Engineer: The target comes from the polo-box domain of human PLK1, a kinase that regulates mitosis. The site is largely helical, bordered by loops and strands, and the binder is an antibody Fv, numbered sequentially along each chain.

Target: YLRTWFRTRSAIILHLSNGSVQINFFQDHTKLILCPLMAAVTYIDEKRDFRTYRLSLLEEYGCCKELASRLRYARTMVDKLLS

Starting antibody: VH: EVQLVESGGGLVQPGGSLRLSCAASGFTVSSYDMNWVRQAPGKGLEWVGEIKEKDLGSTTHYAESVKGRFTISRDDSKNSLYLQMNSLKTEDTAVYYCARDPRYIAKKFRVYDKDDPWGQGTTVTVSS VL: DIVMTQTPLSLSVTPGQPASISCKSSQSVQDDLGNTLLNWVLQKPGQSPQRLIYEVSNRFSGVPDRFSGSGSGTDFTLKISRVEAEDVGVYYCMQDLRLDTFGQGTKLEIK

Backbone model:
């Protein structure tokens, strides 16, 4: 299931065999799961509750600061994986 | 037509209680992080606390000066935000604003919303 | 608490001249993802506050480009390249990294 991984000071980045990318943030224990096939993002908060968002809706309606900052970071990490 | 209207301010004695309301229109209040900010007469702005959007679990946070005395809540059916103030002190005298945090264009961390409204404020006076 | 300190606390400017307001934080306002959560807010006389700048240097919609923000670490600056009469009011820096805090405010007046 796990294809590759790396870590930064802020997170561990897991690239999965199905093309998904999971990012686990160390400081607050939140997680993102990026699914390119579904064009979707799942955010898991520190209480282990989760929400799944379609990327098209995030672009149309925006999102809160907490999710946006993590998605900005995730973009940078995905660029590292694919380079 | 995004609007925030505060109400419920008034004169109250030290040790008393007061509940402020913030009615929202033109947007769904549960979809935003919401704040209370106050301004004492002739003074600067002071953050009071926040309630996170519903998708973040509606978690609340407070400034140390009000923690344990003030409670923020939201009623989704009335599209309204509340500030319950207990054990009021003279230093709580201020104009109280509710304010909506902006939403962001995701990956870019750039503000999405054109306006980030604040209400007009409601005045609380704590005096003997 | 992160203490935000503004200088000057009052500024009187001739119309058309530049203005500069300094903000210093008691500790870093950068989160662990590299975002610097330093903002500027304006309160015009008799009005509610309005947001000007987020993340050091990004203008909110409708904010004129004569307003610019800069800085790094704990030292930040708001500049108005050419002050106009409509710019009078009190300017606050604010951090929203942790338990939001405002600076004391800088009152801008026209000479």
């Amino acid at each position: 299931y796990l294809r590759t991984w790396f870590r930064t000071r802020s997170a561990i980045i897991l690239h999965l065999s199905n093309g998904s990318v999971q990012i686990n943030f160390f400081q607050d224990h939140t997680k993102l799961i990026l699914c390119p096939l579904m064009a979707a993002v799942t955010y898991i908060d520190e209480k282990r509750d989760f929400r799944t968002y379609r990327l098209s809706l995030l672009e149309e309606y925006g999102c809160c600061k907490e999710l946006a900052s993590r998605l900005r970071y995730a973009r940078t990490m995905v660029d590292k994986l694919l380079s | 037509e995004v609007q925030l209207v505060e109400s419920g301010g008034g004169l109250v004695q030290p040790g008393g209680s007061l509940r402020l309301s913030c009615a929202a229109s033109g947007f769904t209040v549960s979809s935003y992080d919401m704040n209370w900010v106050r301004q004492a007469p002739g003074k600067g702005l002071e953050w009071v606390g926040e309630i996170k959007e519903k998708d973040l679990g509606s978690t609340t946070h407070y400034a140390e000066s009000v923690k344990g005395r003030f409670t923020i809540s939201r009623d989704d059916s009335k599209n309204s935000l509340y500030l319950q103030m207990n054990s009021l002190k003279t230093e709580d005298t201020a104009v109280y604003y509710c304010a909506r945090d902006p939403r962001y264009i995701a990956k870019k961390f750039r503000v999405y919303d054109k306006d980030d409204p604040w209400g007009q404020g409601t005045t609380v006076t704590v005096s003997s | 608490d992160i203490v935000m300190t503004q200088t000057p606390l009052s500024l009187s400017v001739t119309p058309g001249q530049p203005a500069s307001i300094s903000c210093k934080s008691s500790q870093s306002v950068q989160d662990d993802l590299g975002n610097t959560l330093l903002n500027w807010v304006l309160q015009k006389p008799g009005q509610s506050p309005q947001r000007l700048i987020y993340e050091v240097s990004n203008r909110f919609s409708g904010v004129p480009d004569r307003f610019s923000g800069s800085g790094s670490g704990t030292d930040f600056t708001l500049k108005i390249s050419r002050v106009e009469a409509e710019d009078v009011g009190v300017y606050y820096c604010m951090q929203d990294l942790r338990l939001d805090t405002f600076g004391q405010g800088t009152k801008l007046e026209i000479k």

Analyst: All structures and binding effects here are model predictions, so experiments might show something different.

Engineer: What does heavy-chain D55Y/R103E/Y112L do?

Analyst: It ranks far worse. In the parent sequence, CDR-H2 Asp55 pairs with target Arg51, while CDR-H3 Arg103 and Tyr112 hydrogen-bond to the target backbone from Glu60 to Gly62. The variant cannot be placed reliably, so its contacts are unknown.

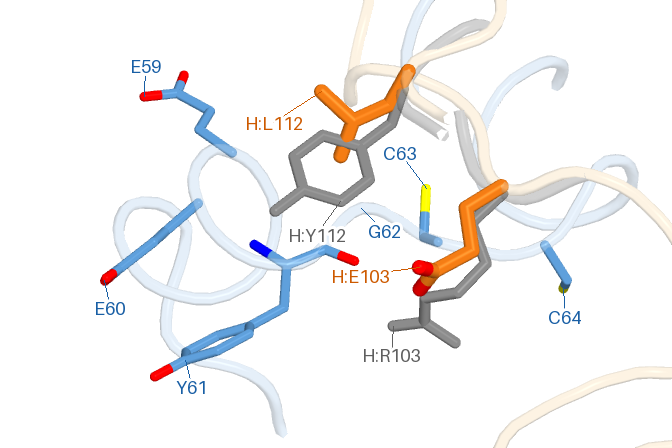
Heavy-chain R103E/Y112L near target Glu59 to Cys64, with old side chains gray, new ones orange and target residues blue. These views use one predicted model apiece and draw its polar contacts as dashes; the description keeps to bonds found in a majority of the models.

Engineer: And heavy-chain F109G?

Analyst: The ranking holds steady. Phe109 in CDR-H3 lies against target Lys65, Ala68, Ser69 and Arg72, whereas glycine only grazes Arg72. A new contact between heavy-chain Lys107 and target Arg75 may compensate.

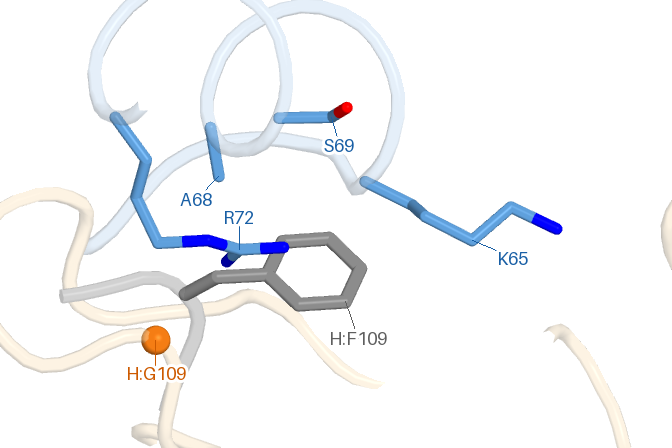
Heavy-chain F109G beside target Lys65, Ala68, Ser69 and Arg72.

Engineer: What about heavy-chain F109G/Y112L with light-chain N35V?

Analyst: It is computed to be about neutral. The phenyl contacts disappear, and Leu112 retains only target Tyr61. In CDR-L1, valine trades a hydrogen bond to target Arg72 for packing against Ser69 and Arg72.

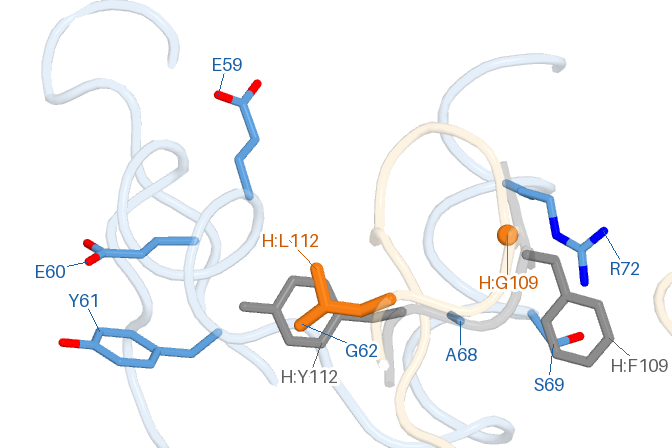
Heavy-chain F109G/Y112L with target Glu60, Tyr61, Ser69 and Arg72.

Engineer: How does heavy-chain R103M/K108T/Y112L fare?

Analyst: It underperforms in silico. Met103 still rests on target Gly62 and Cys63 but cannot donate arginine's hydrogen bonds to the backbone, a plausible cost. Leu112 also gives up a backbone bond, while position 108 stays peripheral.

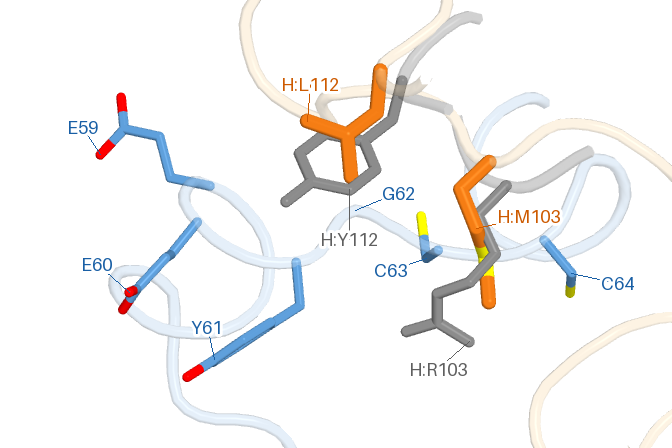
Heavy-chain R103M/Y112L along target Glu59 to Cys64.

Engineer: And heavy-chain Y112L alone?

Analyst: It ranks slightly better and becomes the parent sequence. Leucine keeps the contact with target Tyr61 while releasing Glu60 and Gly62, which suggests that a compact hydrophobic side chain suffices here.

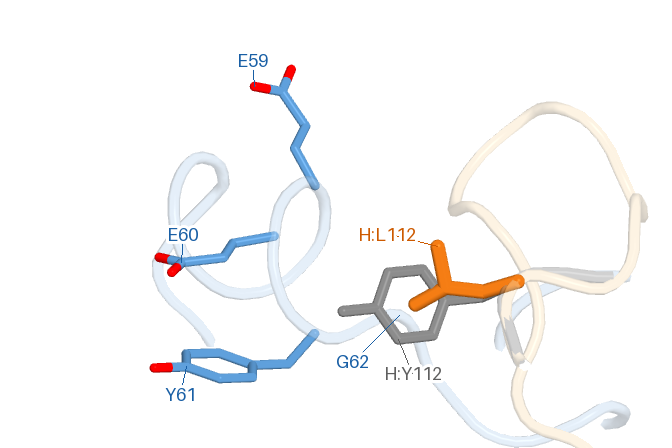
Heavy-chain Y112L beside target Glu59 to Gly62.

Engineer: What does heavy-chain F109G do on this background?

Analyst: Here it is expected to hurt. The ring's packing along the target helix is lost again, although heavy-chain Lys107 gains contact with target Glu59. The ring's value seems to depend on the surrounding sequence.

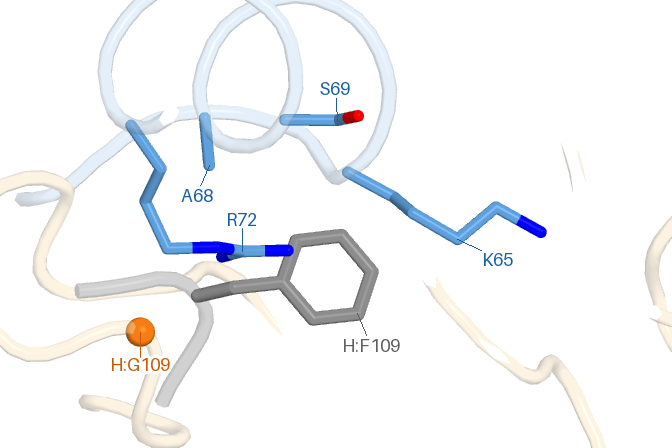
Heavy-chain F109G facing target Lys65, Ala68, Ser69 and Arg72.

Engineer: How about heavy-chain K52Y/K108Y/R110A?

Analyst: That is computed to be unfavorable. Tyr52 in CDR-H2 touches target Glu66 but lacks lysine's salt bridge to it. Neither Tyr108 nor Ala110 holds a stable contact. The lost charge pair may matter, though three positive charges go at once.

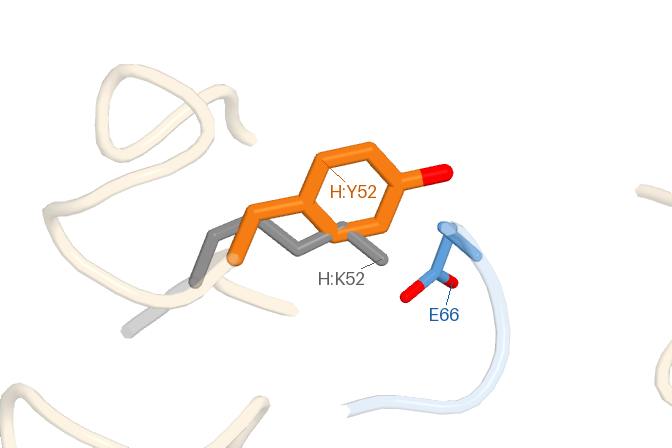
Heavy-chain K52Y next to target Glu66.

Engineer: And heavy-chain E53M/A106S with light-chain D31N?

Analyst: It ranks about level. The substituted residues keep their respective target partners, Cys64, Leu71 and Ser69. Target Arg72 loses several contacts, including its salt bridge with light-chain Glu55, without an evident net penalty.

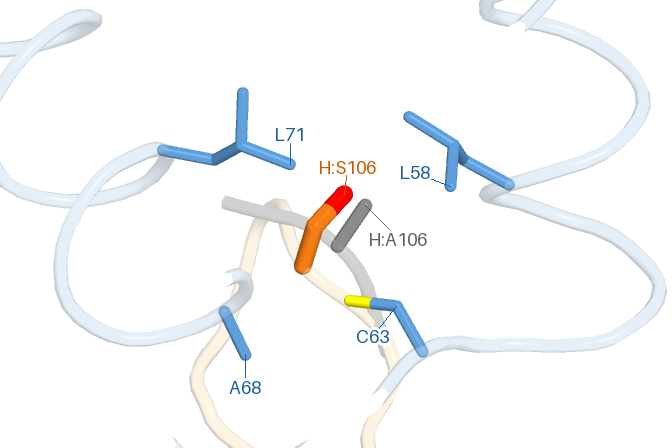
Heavy-chain A106S among target Leu58, Cys63, Ala68 and Leu71.

Engineer: What comes of heavy-chain L112H with light-chain L33Y/D96E?

Analyst: The variant ranks worse. His112 bonds to the backbone of target Glu60, Tyr33 adds hydrogen bonds to target Asp28 and Arg70, and Glu96 keeps the salt bridge to target Lys65 with less packing. The new bonds may not repay the cost of burying polar groups, and heavy-chain Asp55 also loses its salt bridge.

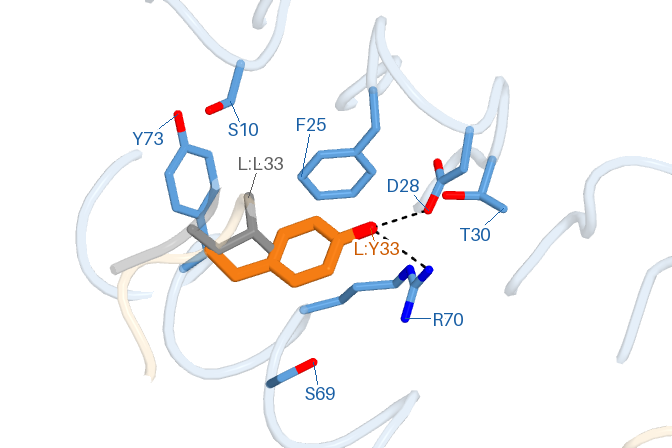
Light-chain L33Y among target Phe25, Asp28, Arg70 and Tyr73.

Engineer: What about heavy-chain K52N?

Analyst: It is expected to hurt slightly. Short, neutral asparagine scarcely reaches target Glu66, so the salt bridge goes. As with tyrosine here, this suggests a preference for positive charge.

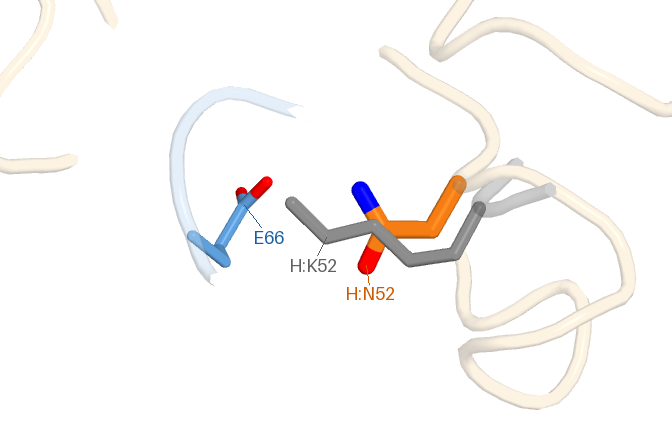
Heavy-chain K52N opposite target Glu66.

Engineer: And light-chain D31N/N35V/L37Y?

Analyst: It outperforms the parent sequence in silico and is carried forward. Leu37 has no stable partner, but tyrosine lies against target Lys65 and hydrogen-bonds to its backbone and to Ser69. Asn31 keeps a bond to Ser69, while Val35 exchanges hydrogen bonds for packing there. Tyrosine's reach may contribute, though the three substitutions come together.

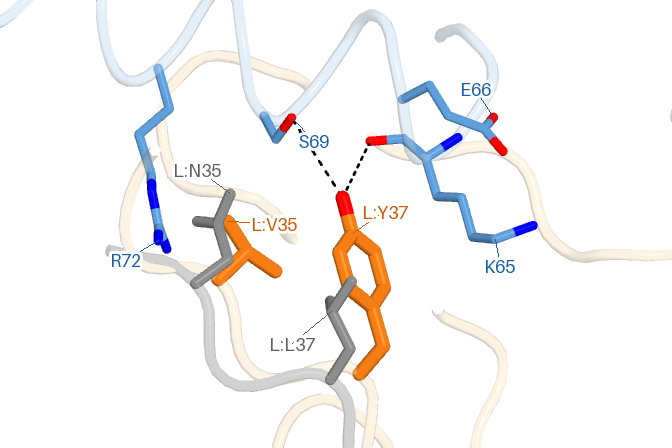
Light-chain N35V/L37Y with target Lys65, Glu66, Ser69 and Arg72.

Engineer: How does light-chain Y37D compare?

Analyst: It is computed to be unfavorable. Aspartate gains a salt bridge to target Lys65, but heavy-chain Asp101 loses its own, and tyrosine's packing and hydrogen bonds vanish. Charge apparently cannot replace them.

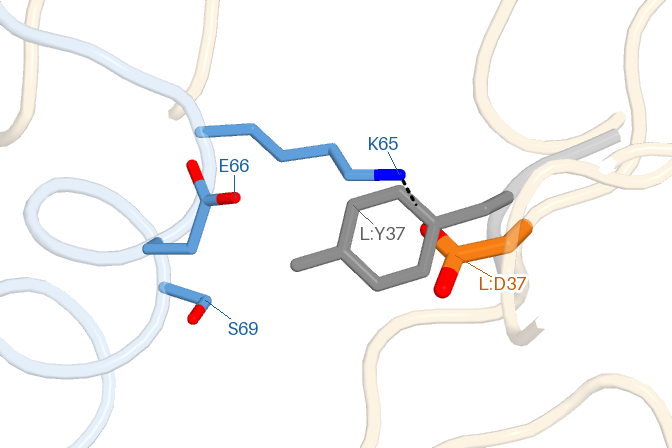
Light-chain Y37D near target Lys65, Glu66 and Ser69.

Engineer: What about heavy-chain E53A/K108W/F109W?

Analyst: This underperforms in silico. Trp109 covers the same target residues as phenylalanine, Trp108 finds no lasting partner, and position 53 remains marginal. The added bulk may disturb neighbors, since light-chain Tyr37 loses its hydrogen bonds.

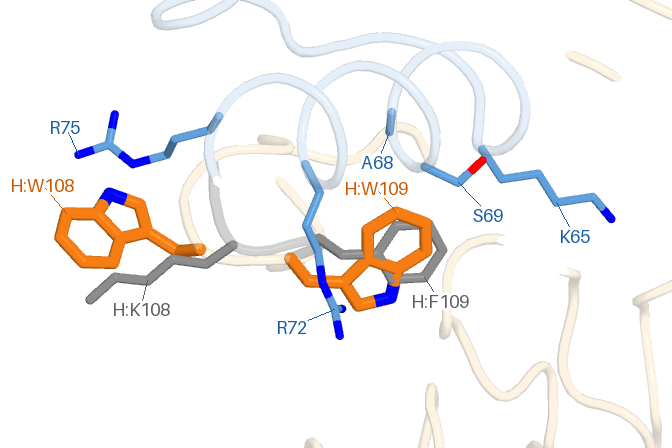
Heavy-chain K108W/F109W near target Lys65, Ser69, Arg72 and Arg75.

Engineer: And heavy-chain K107S/F109G/D113N?

Analyst: It is expected to help and becomes the parent sequence. Ser107 keeps a backbone hydrogen bond to target Arg75 and adds a bond to Glu59, while Gly109 and Asn113 make no consistent contact. Removing lysine from beside an arginine may also ease repulsion, but no substitution can be credited alone.

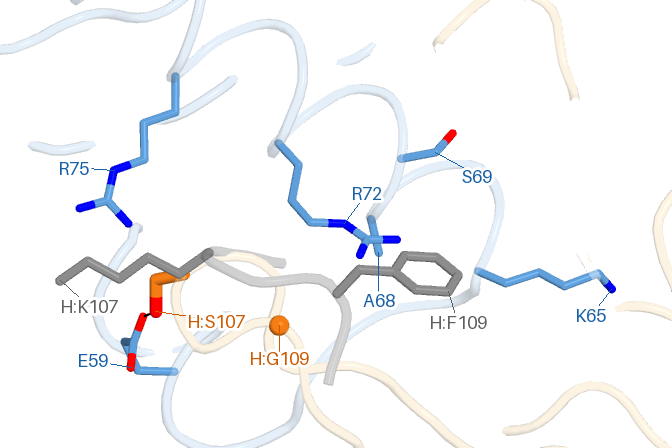
Heavy-chain K107S/F109G with target Glu59, Ala68, Arg72 and Arg75.

Engineer: What does light-chain V35Q do?

Analyst: The prediction is essentially unchanged, so valine stays. Glutamine still touches target Ser69 and adds a hydrogen bond to Arg72, perhaps offset by heavy-chain Ser107 losing its bond to target Arg75.

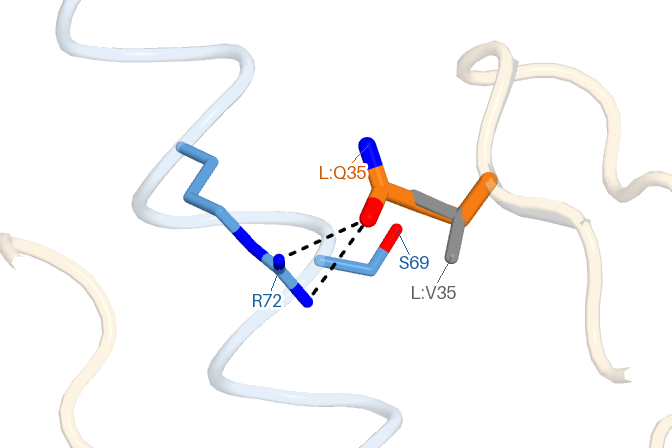
Light-chain V35Q beside target Ser69 and Arg72.

Engineer: How about heavy-chain D55G/R103Q/V111I?

Analyst: It is computed to be strongly unfavorable. Gly55 keeps the backbone bond to target Arg51, and position 111 remains unengaged. Gln103 bonds to the target backbone at Cys64 instead of Tyr61 and Gly62, and heavy-chain Ala106 leaves target Ala68 and Leu71, suggesting that CDR-H3 shifts.

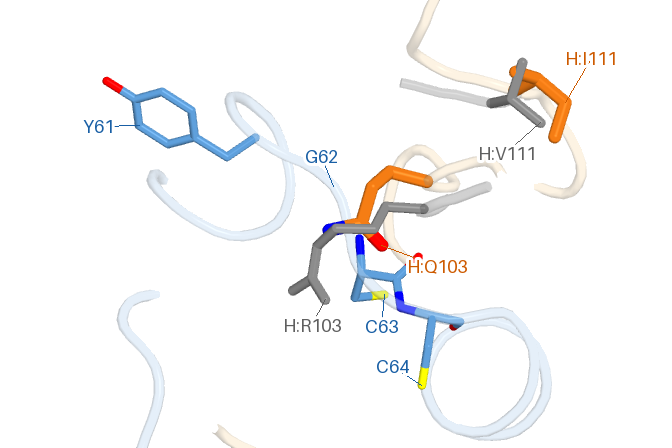
Heavy-chain R103Q/V111I with target Tyr61 to Cys64.

Engineer: And heavy-chain I105Y?

Analyst: It ranks worse. Either side chain rests against target Glu59, but neighboring heavy-chain Ala106 loses contact with target Ala68. The larger ring may unsettle the loop.

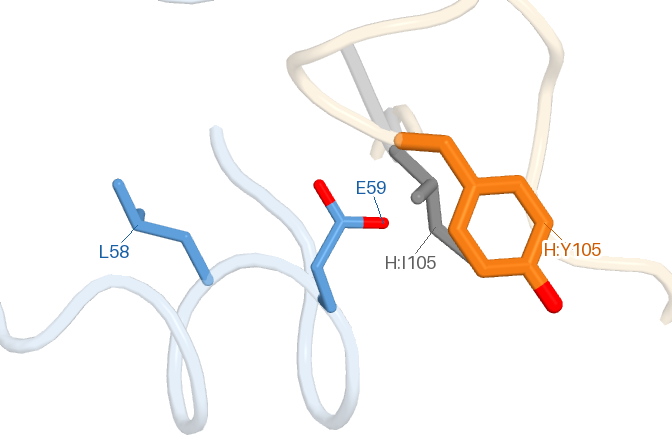
Heavy-chain I105Y beside target Leu58 and Glu59.

Engineer: What about heavy-chain D55Y/R103A with light-chain Y37F?

Analyst: It underperforms by a wide margin in silico. Tyr55 touches target Arg51 without the backbone bond, Ala103 merely contacts target Gly62, and Phe37 stays against target Lys65 but lacks the hydroxyl for Ser69. All three shed hydrogen bonds, so the cost may be shared.

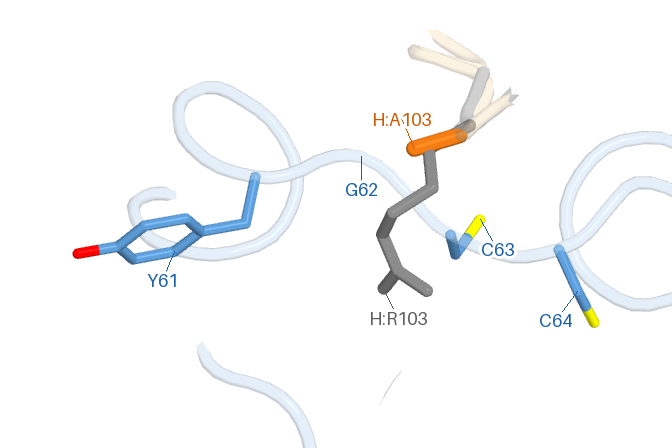
Heavy-chain R103A near target Tyr61 to Cys64.

Engineer: Which design ranks best overall?

Analyst: The one carrying heavy-chain K107S/F109G/Y112L/D113N and light-chain D31N/N35V/L37Y. It ranks far better than the start, with a confidently predicted interface.

Its sequence: VH: EVQLVESGGGLVQPGGSLRLSCAASGFTVSSYDMNWVRQAPGKGLEWVGEIKEKDLGSTTHYAESVKGRFTISRDDSKNSLYLQMNSLKTEDTAVYYCARDPRYIASKGRVLNKDDPWGQGTTVTVSS VL: DIVMTQTPLSLSVTPGQPASISCKSSQSVQNDLGVTYLNWVLQKPGQSPQRLIYEVSNRFSGVPDRFSGSGSGTDFTLKISRVEAEDVGVYYCMQDLRLDTFGQGTKLEIK

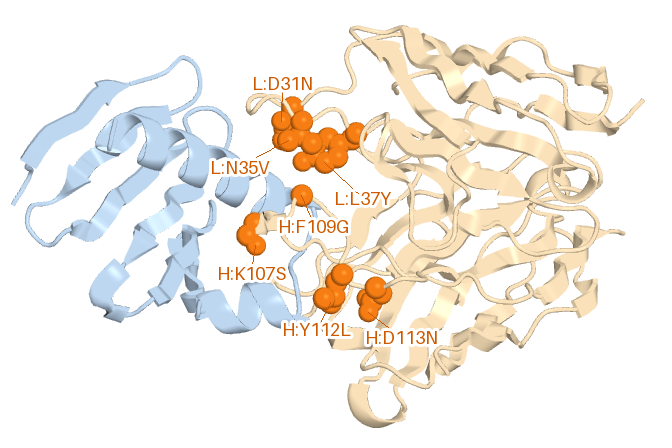
The whole complex, with the target pale blue, the antibody pale orange and side chains that differ from the start as orange spheres.

Engineer: So what does this target want from a binder?

Analyst: On the heavy chain, the predictions favor Arg103 donating hydrogen bonds to the backbone of target Tyr61 and Gly62, beside Tyr104, whose backbone pairs with target Cys63. Every variant replacing that arginine ranks worse, although none changes it alone. They also favor lysine at 52 facing target Glu66 and, slightly, leucine at 112 against target Tyr61. A small polar residue at 107 fits as part of a combination.

On the light chain, the favored design has Tyr37 offering both a ring and a hydroxyl to target Lys65 and Ser69, hydrophobic Leu33 against target Phe25 and Tyr73, and acidic residues at 55 and 96 facing target Arg72 and Lys65.

The predictions argue against aspartate at light-chain 37 and added aromatic bulk in CDR-H3, and they support glycine at heavy-chain 109 only in some backgrounds. An extra hydrogen bond or salt bridge is not expected to help when it displaces contacts already in place.